Side-chain swaps in a nanobody designed against a YafQ family toxin

The target was a bacterial type II toxin-antitoxin system YafQ family toxin.

Target sequence: MRRAKYTTRFSKDLKREGKSPNNKELELRLQPIIDLLCEDQELPPQLHDHALIGEFLGWRELHVKPDLLLIYKKVGEEWLELLRLGSHSEIFG

Starting nanobody, numbered sequentially along the chain: QLQLVESGGGLVQPGGSLRLSCEASGFDFSGNTMGWYRQAPGKQRELVAFIRSSGSTNYADSVKGRFTISRDNAKNTVYLQMNSLRPEDTAIYYCATALLDYDSPDPVKAYWGKGTPVTVSS

Structure prediction before any mutation:
Amino acid sequence: MRRAKYTTRFSKDLKREGKSPNNKELELRLQPIIDLLCEDQELPPQLHDHALIGEFLGWRELHVKPDLLLIYKKVGEEWLELLRLGSHSEIFG
Amino acid sequence: QLQLVESGGGLVQPGGSLRLSCEASGFDFSGNTMGWYRQAPGKQRELVAFIRSSGSTNYADSVKGRFTISRDNAKNTVYLQMNSLRPEDTAIYYCATALLDYDSPDPVKAYWGKGTPVTVSS
Repeated sequence: MRRAKYTTRFSKDLKREGKSPNNKELELRLQPIIDLLCEDQELPPQLHDHALIGEFLGWRELHVKPDLLLIYKKVGEEWLELLRLGSHSEIFG
Repeated sequence: QLQLVESGGGLVQPGGSLRLSCEASGFDFSGNTMGWYRQAPGKQRELVAFIRSSGSTNYADSVKGRFTISRDNAKNTVYLQMNSLRPEDTAIYYCATALLDYDSPDPVKAYWGKGTPVTVSS
């Protein structure tokens, strides 16, 4: 079972996104997703989890909702690093 | 049917202590992260603490060192030990969890207890 690392940037992203009225209960709703990732368990297919390419090689993306992305990476067997949370334009724009 | 039932709230003087309990049923308690939130009058509901199935914890900065979250998987119960209470801790305290529903287009659903009121007043 991996340990989740909340990076400084992810924590700022989470605070920003949690202020939106469209993202009620966001931090709570992330927890089961984080738990599955830490346990290396299958994610719901609705989250559209996939690897990133190019300059983001080694990072993965899933869709908490259609325009709210969680960017993460698994480091070895012991860590889950939470990297970014936001819209596509916020993260990549 | 999922239920979260909080208890242990009440009126206490500043500097005092309370222990909140939340008894859970209707889901895999031991496999899921449990949390405490609070909502003061006129303010948004805010995180107090989480505890994962692994036992790892996370706390809001405002309560670190004063509050301790714990769980007893044999009793399906999560606890919040609140020490050194201050008037700004006055709020309704809610037990919460979120569960996966693979059959739903929105597969993560949040569940809340009805809350237990805590008043810290001289």

All structures were computer-generated, and all effects on binding were predicted from them rather than measured.

Round 1. Scoring T97Y suggested much poorer binding than the starting design. In CDR3, Thr97 only grazed target Leu28, and the larger tyrosine did no more. The contacts did not explain the loss, and the starting design remained the current lead.

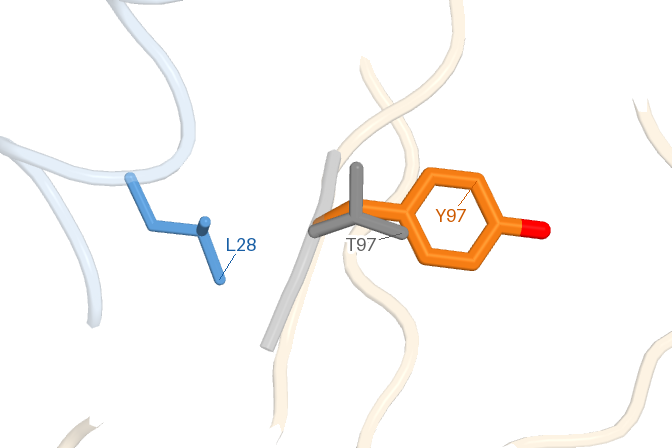
T97Y beside target Leu28, with the old side chain in gray, the new one in orange and the target in blue. In every panel, a dashed line is a polar contact in that particular model; the text counts only contacts that most of the models share.

Round 2. The binder with S53K was a stronger predicted hit than the current lead. Ser53 in CDR2 had hardly reached target Met1 and Glu39, whereas lysine lay against target Asp35 and formed a salt bridge with Glu39. A long, positive side chain probably suited this acidic patch, although binder Thr33 and Arg52 lost their polar links to Asp35. The swap was kept.

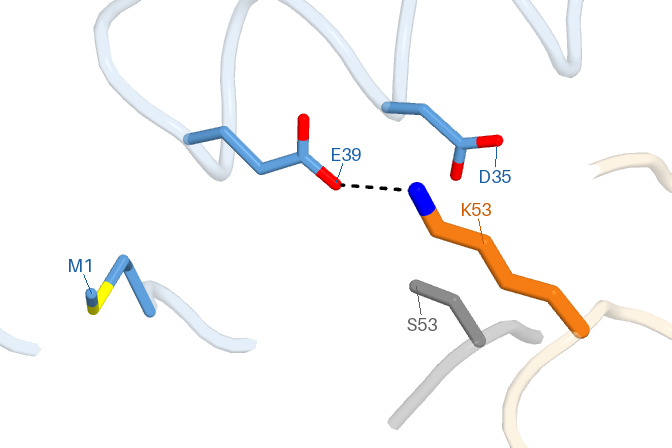
S53K with target Met1, Asp35 and Glu39.

Round 3. After R52Q, the binder was expected to bind about as before. Glutamine preserved the hydrogen bond from this CDR2 position to target Gln31, suggesting that the positive charge was dispensable. The current lead stood.

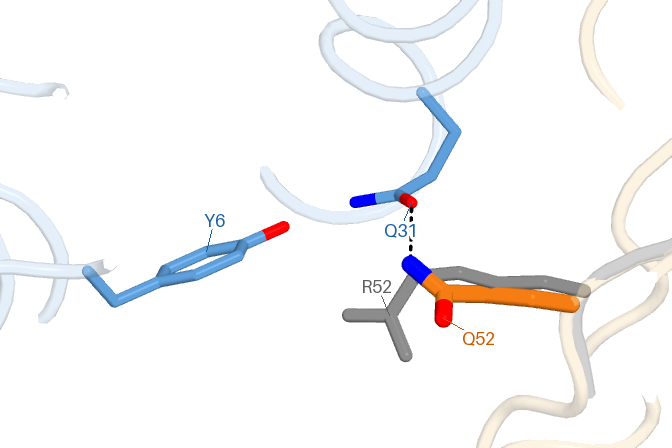
R52Q with target Tyr6 and Gln31.

Round 4. The D103Q form was modelled to grip the target about as tightly as the current lead. Both side chains at this CDR3 position merely brushed target Gln46, and the swap was not adopted.

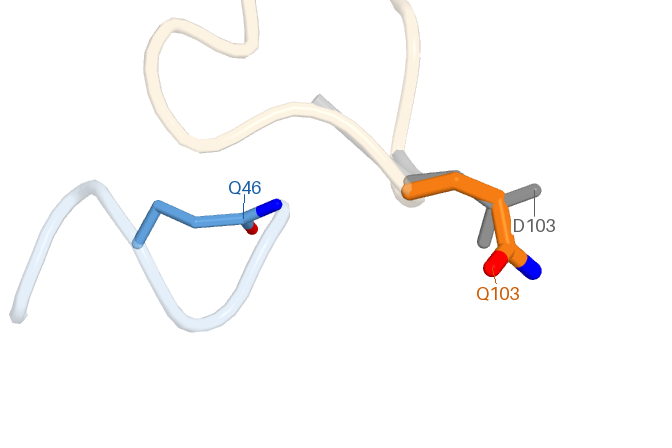
D103Q with target Gln46.

Round 5. K53R+D101N+V108W amounted to a large loss in predicted binding and was discarded. Arg53 kept the salt bridge to target Glu39, and binder position 101 remained peripheral. In CDR3, Trp108 reached target Leu47 and Val64 but gave up valine's packing against target Pro32 and its backbone hydrogen bond to target Arg29. That exchange may have been costly, although no swap was isolated.

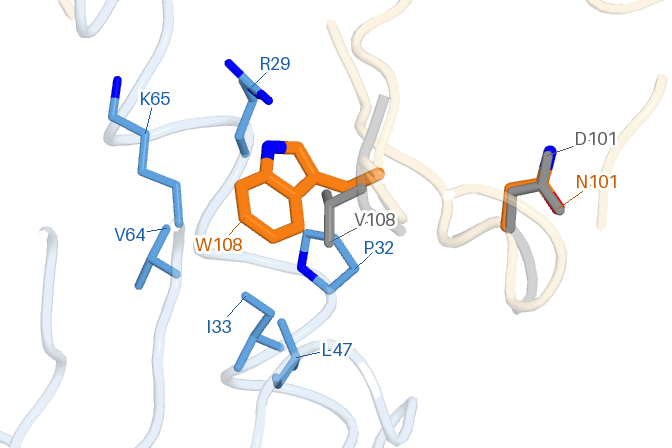
V108W+D101N with target Arg29, Pro32, Ile33, Leu47, Val64 and Lys65.

Round 6. R52F weakened predicted binding and was dropped. Phenylalanine rested against target Gln31 but could not hydrogen-bond to it, and binder Phe50 shifted its packing from target Gln31 to Leu28. Since glutamine had been tolerated, position 52 appeared to need a polar group.

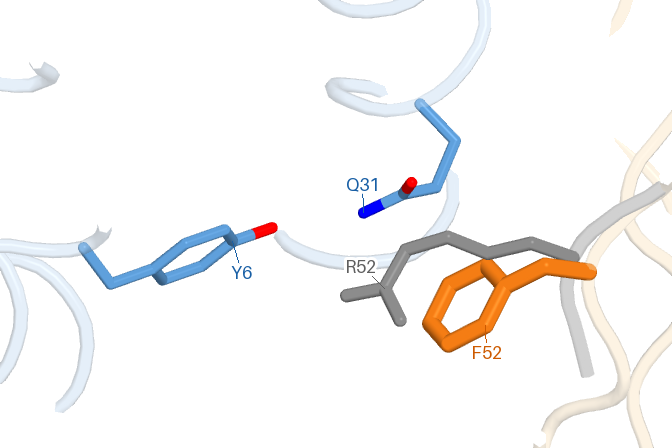
R52F with target Tyr6 and Gln31.

Round 7. Scoring R52Q+P107G+A110V predicted better binding, and all three swaps were carried forward. Gln52 retained the hydrogen bond to target Gln31. In CDR3, Gly107 surrendered proline's packing against target Pro44, Gln46 and Leu47, while Val110 added target Arg29 to alanine's contact with target Glu25. Because R52Q alone had been neutral, the gain plausibly involved a more flexible loop, the larger valine or both.

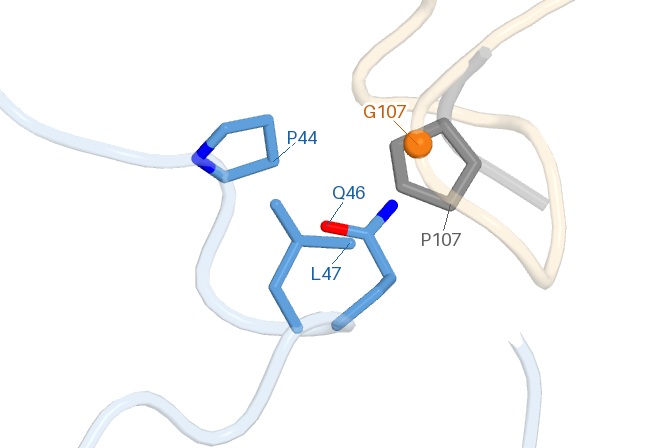
P107G with target Pro44, Gln46 and Leu47.

Round 8. The binder with K109R was a computed hit comparable to the current lead. Lys109 in CDR3 only skimmed target Arg29, and arginine found no lasting partner on the target. Lysine was retained.

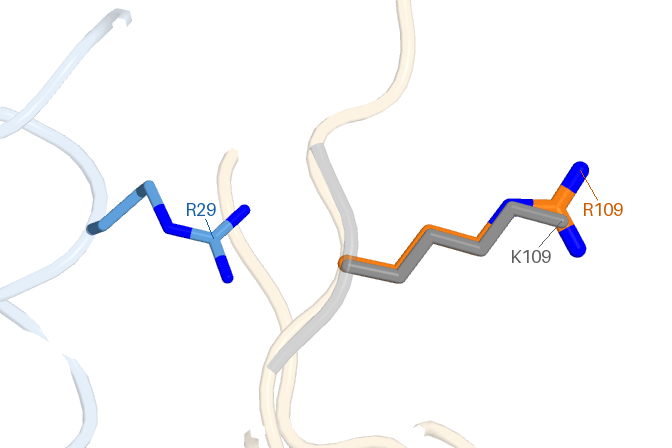
K109R with target Arg29.

Round 9. After V108G, the binder was expected to bind far more loosely. Glycine kept the backbone hydrogen bond to target Arg29 but lost all packing against target Arg29, Pro32 and Ile33. Binder Ser104 also lost its backbone bond to target Gln46. Valine, which apparently anchored the loop on this nonpolar stretch of helix, stayed.

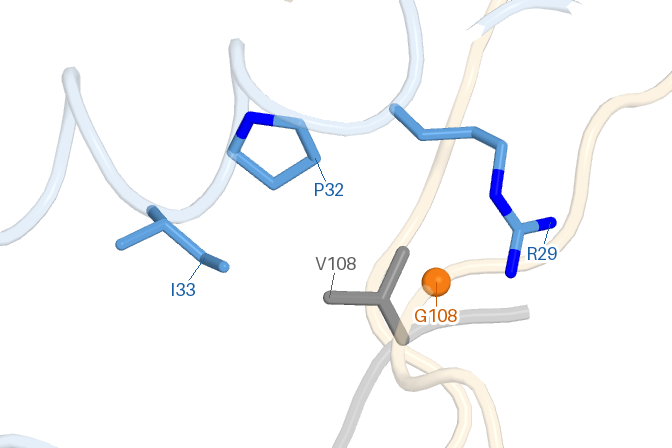
V108G with target Arg29, Pro32 and Ile33.

Round 10. The G31N+A98I+Y102Q form was predicted to grip much less tightly and was set aside. In the current lead, Gly31 of CDR1 lay near target Asp35, while in CDR3 Ala98 met target Leu28 and Pro32, and Tyr102 met target Pro44, Pro45 and Gln46. The variant could not be placed reliably on the target, so its contacts offered no explanation.

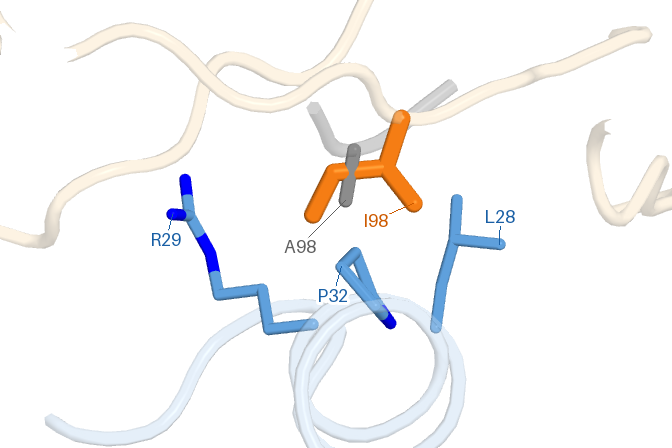
A98I with target Leu28, Arg29 and Pro32.

Round 11. G31R made little difference to predicted binding and was not kept. Glycine had scarcely touched target Asp35, whereas arginine formed a salt bridge with target Glu39. Binder Lys53 already paired with that glutamate, so a second positive charge may have been redundant.

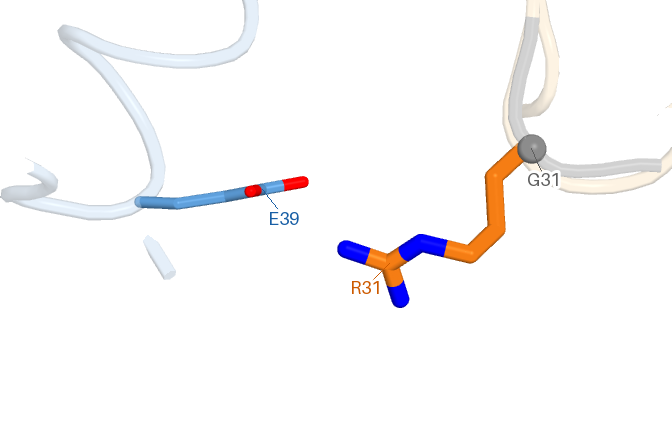
G31R with target Glu39.

Round 12. T97H greatly weakened predicted binding and was rejected. Histidine, like threonine, made only glancing contact with target Leu28, and small shifts elsewhere gave no clear explanation. Together with T97Y, this suggested that a ring here might disturb the base of CDR3.

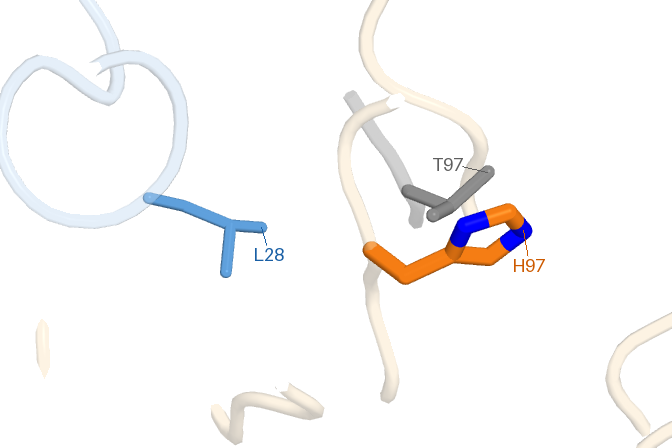
T97H with target Leu28.

Round 13. Scoring G35Y+A96L+T97V pointed to far poorer predicted binding, and the current lead stood. Tyr35 in CDR1 and Leu96 in CDR3 turned marginal contacts with target Leu28 into packing, while Val97 remained peripheral. However, binder Leu47, Phe50 and Val110 lost their packing against target Glu27, Gln31 and Glu25, respectively. The added bulk may have displaced the helix, but individual effects were unresolved.

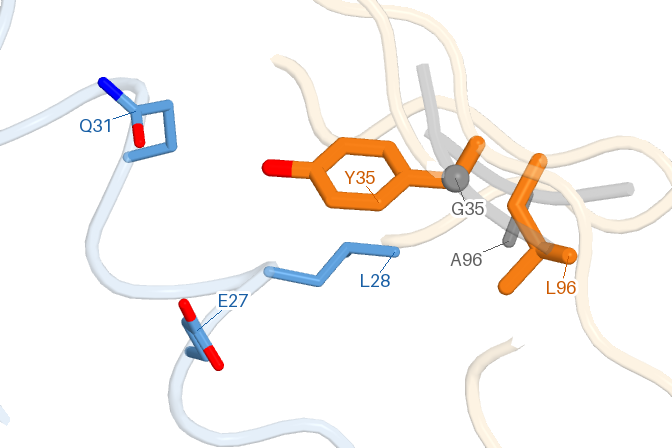
G35Y+A96L with target Glu27, Leu28 and Gln31.

Round 14. The binder with L100W was a weaker predicted hit than the current lead and was dropped. Tryptophan kept this CDR3 position's contacts with target Pro32, Leu36 and Pro44 and added Ile33. Binder Val108, however, lost Ile33, and binder Tyr102 and Ser104 lost their backbone hydrogen bonds to target Gln46. The large ring seemed to crowd the rest of the loop.

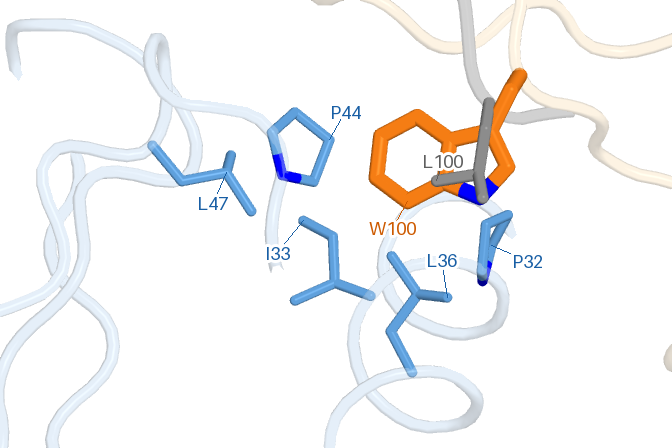
L100W with target Pro32, Ile33, Leu36, Pro44 and Leu47.

Round 15. After Q52W+Y102Q+V108Q, the binder was expected to bind much more loosely. Trp52 replaced the hydrogen bond to target Gln31 with packing, Gln102 lost tyrosine's contacts with target Pro44 and Pro45, and Gln108 lost target Pro32. Binder Lys53 also moved its salt bridge from target Glu39 to Asp35. Any of the swaps could have contributed, and none was kept.

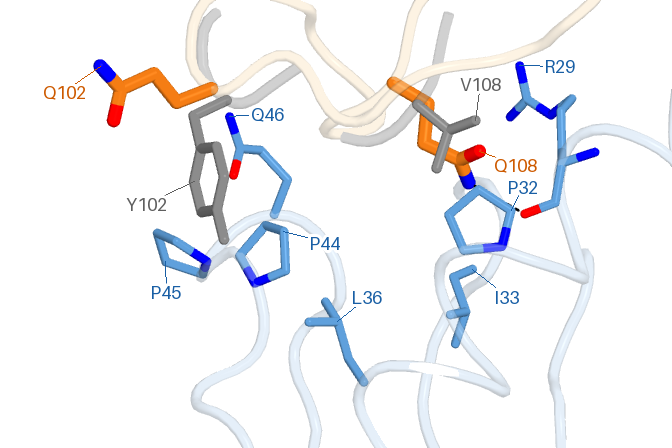
V108Q+Y102Q with target Arg29, Pro32, Ile33, Leu36, Pro44, Pro45 and Gln46.

Round 16. L100I strengthened predicted binding and entered the current lead. Like leucine, isoleucine sat against target Pro32, Leu36 and Pro44. Elsewhere, binder Phe50 gained packing with target Glu27 and binder Gln52 a hydrogen bond to target Tyr6, while binder Val110 lost target Glu25. Different branching at the same size may have seated the binder better.

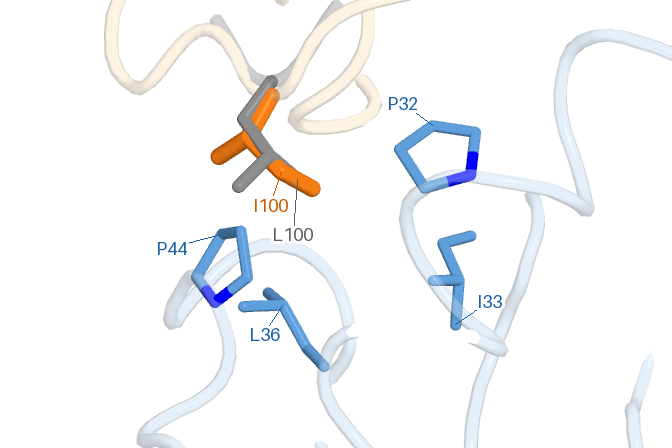
L100I with target Pro32, Ile33, Leu36 and Pro44.

Round 17. The A98W form was modelled to grip far less tightly, so alanine stayed. Ala98 had fitted against target Leu28 and Pro32, whereas tryptophan kept Pro32 but left Leu28 for target Asp35 and Leu36. Binder Gln52 lost its bond to target Tyr6, and binder Asp61 its salt bridge to target Lys15. The site probably had room only for a small residue, consistent with round 10.

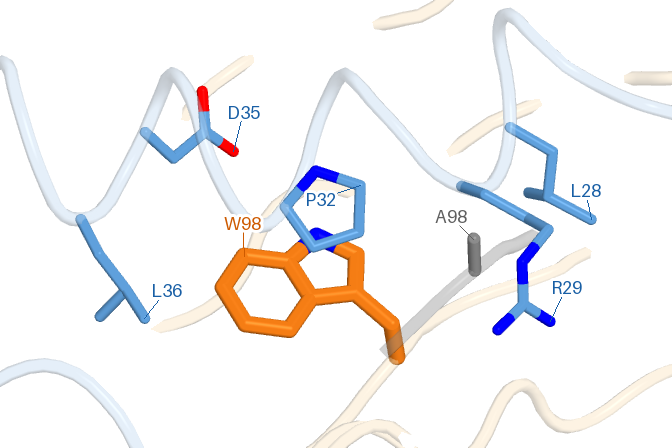
A98W with target Leu28, Arg29, Pro32, Asp35 and Leu36.

Round 18. Y102W left predicted binding essentially unchanged and was not adopted. Tryptophan preserved the packing against target Pro44 and Pro45 and the backbone hydrogen bond to target Gln46, and also reached target Glu42 and Leu43. Either aromatic side chain appeared sufficient to cover the prolines.

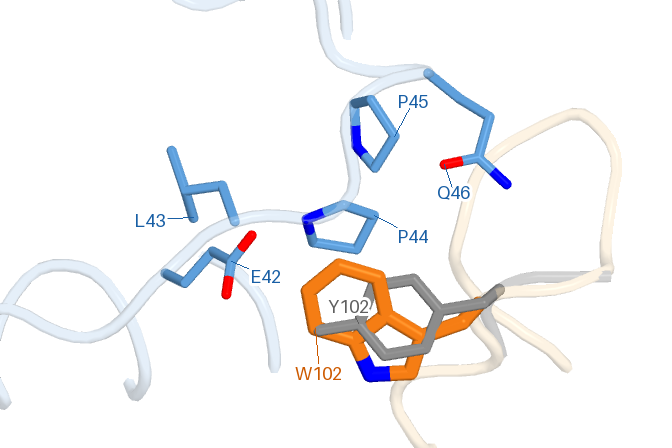
Y102W with target Glu42, Leu43, Pro44, Pro45 and Gln46.

The best design carried R52Q+S53K+L100I+P107G+A110V. Its interface was modelled with confidence, and it was predicted to bind far better than the starting nanobody.

Final sequence: QLQLVESGGGLVQPGGSLRLSCEASGFDFSGNTMGWYRQAPGKQRELVAFIQKSGSTNYADSVKGRFTISRDNAKNTVYLQMNSLRPEDTAIYYCATALIDYDSPDGVKVYWGKGTPVTVSS

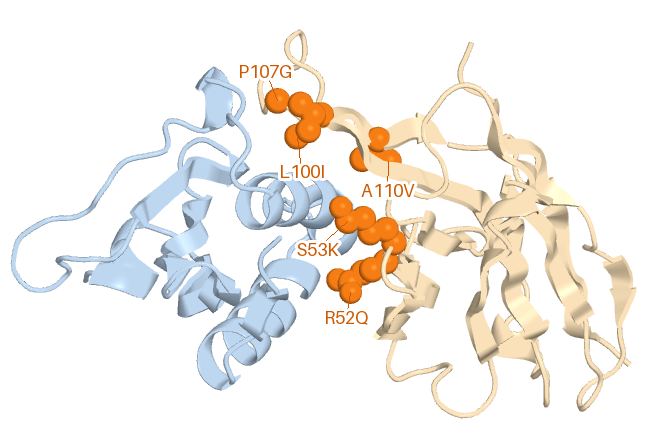
The final complex, with the target in pale blue, the binder in pale orange and the side chains that differ from the start as orange spheres.

Overall, the predictions favored a closely fitted CDR3 against the target surface formed by Leu28, Arg29, Pro32, Ile33 and Leu36, with a small residue at binder position 98, isoleucine at 100 and valine at 108. An aromatic residue at 102 suited target Pro44 and Pro45, beside the backbone hydrogen bonds to target Gln46. In CDR2, they favored a hydrogen-bonding side chain at 52 for target Gln31 and lysine at 53 for target Glu39. Binder Gly107 and Val110 were supported only in combination. The predictions argued against rings at binder positions 52, 97, 98 and 100, against removing the side chain at 108, and against bulk that gained new contacts at the expense of established ones.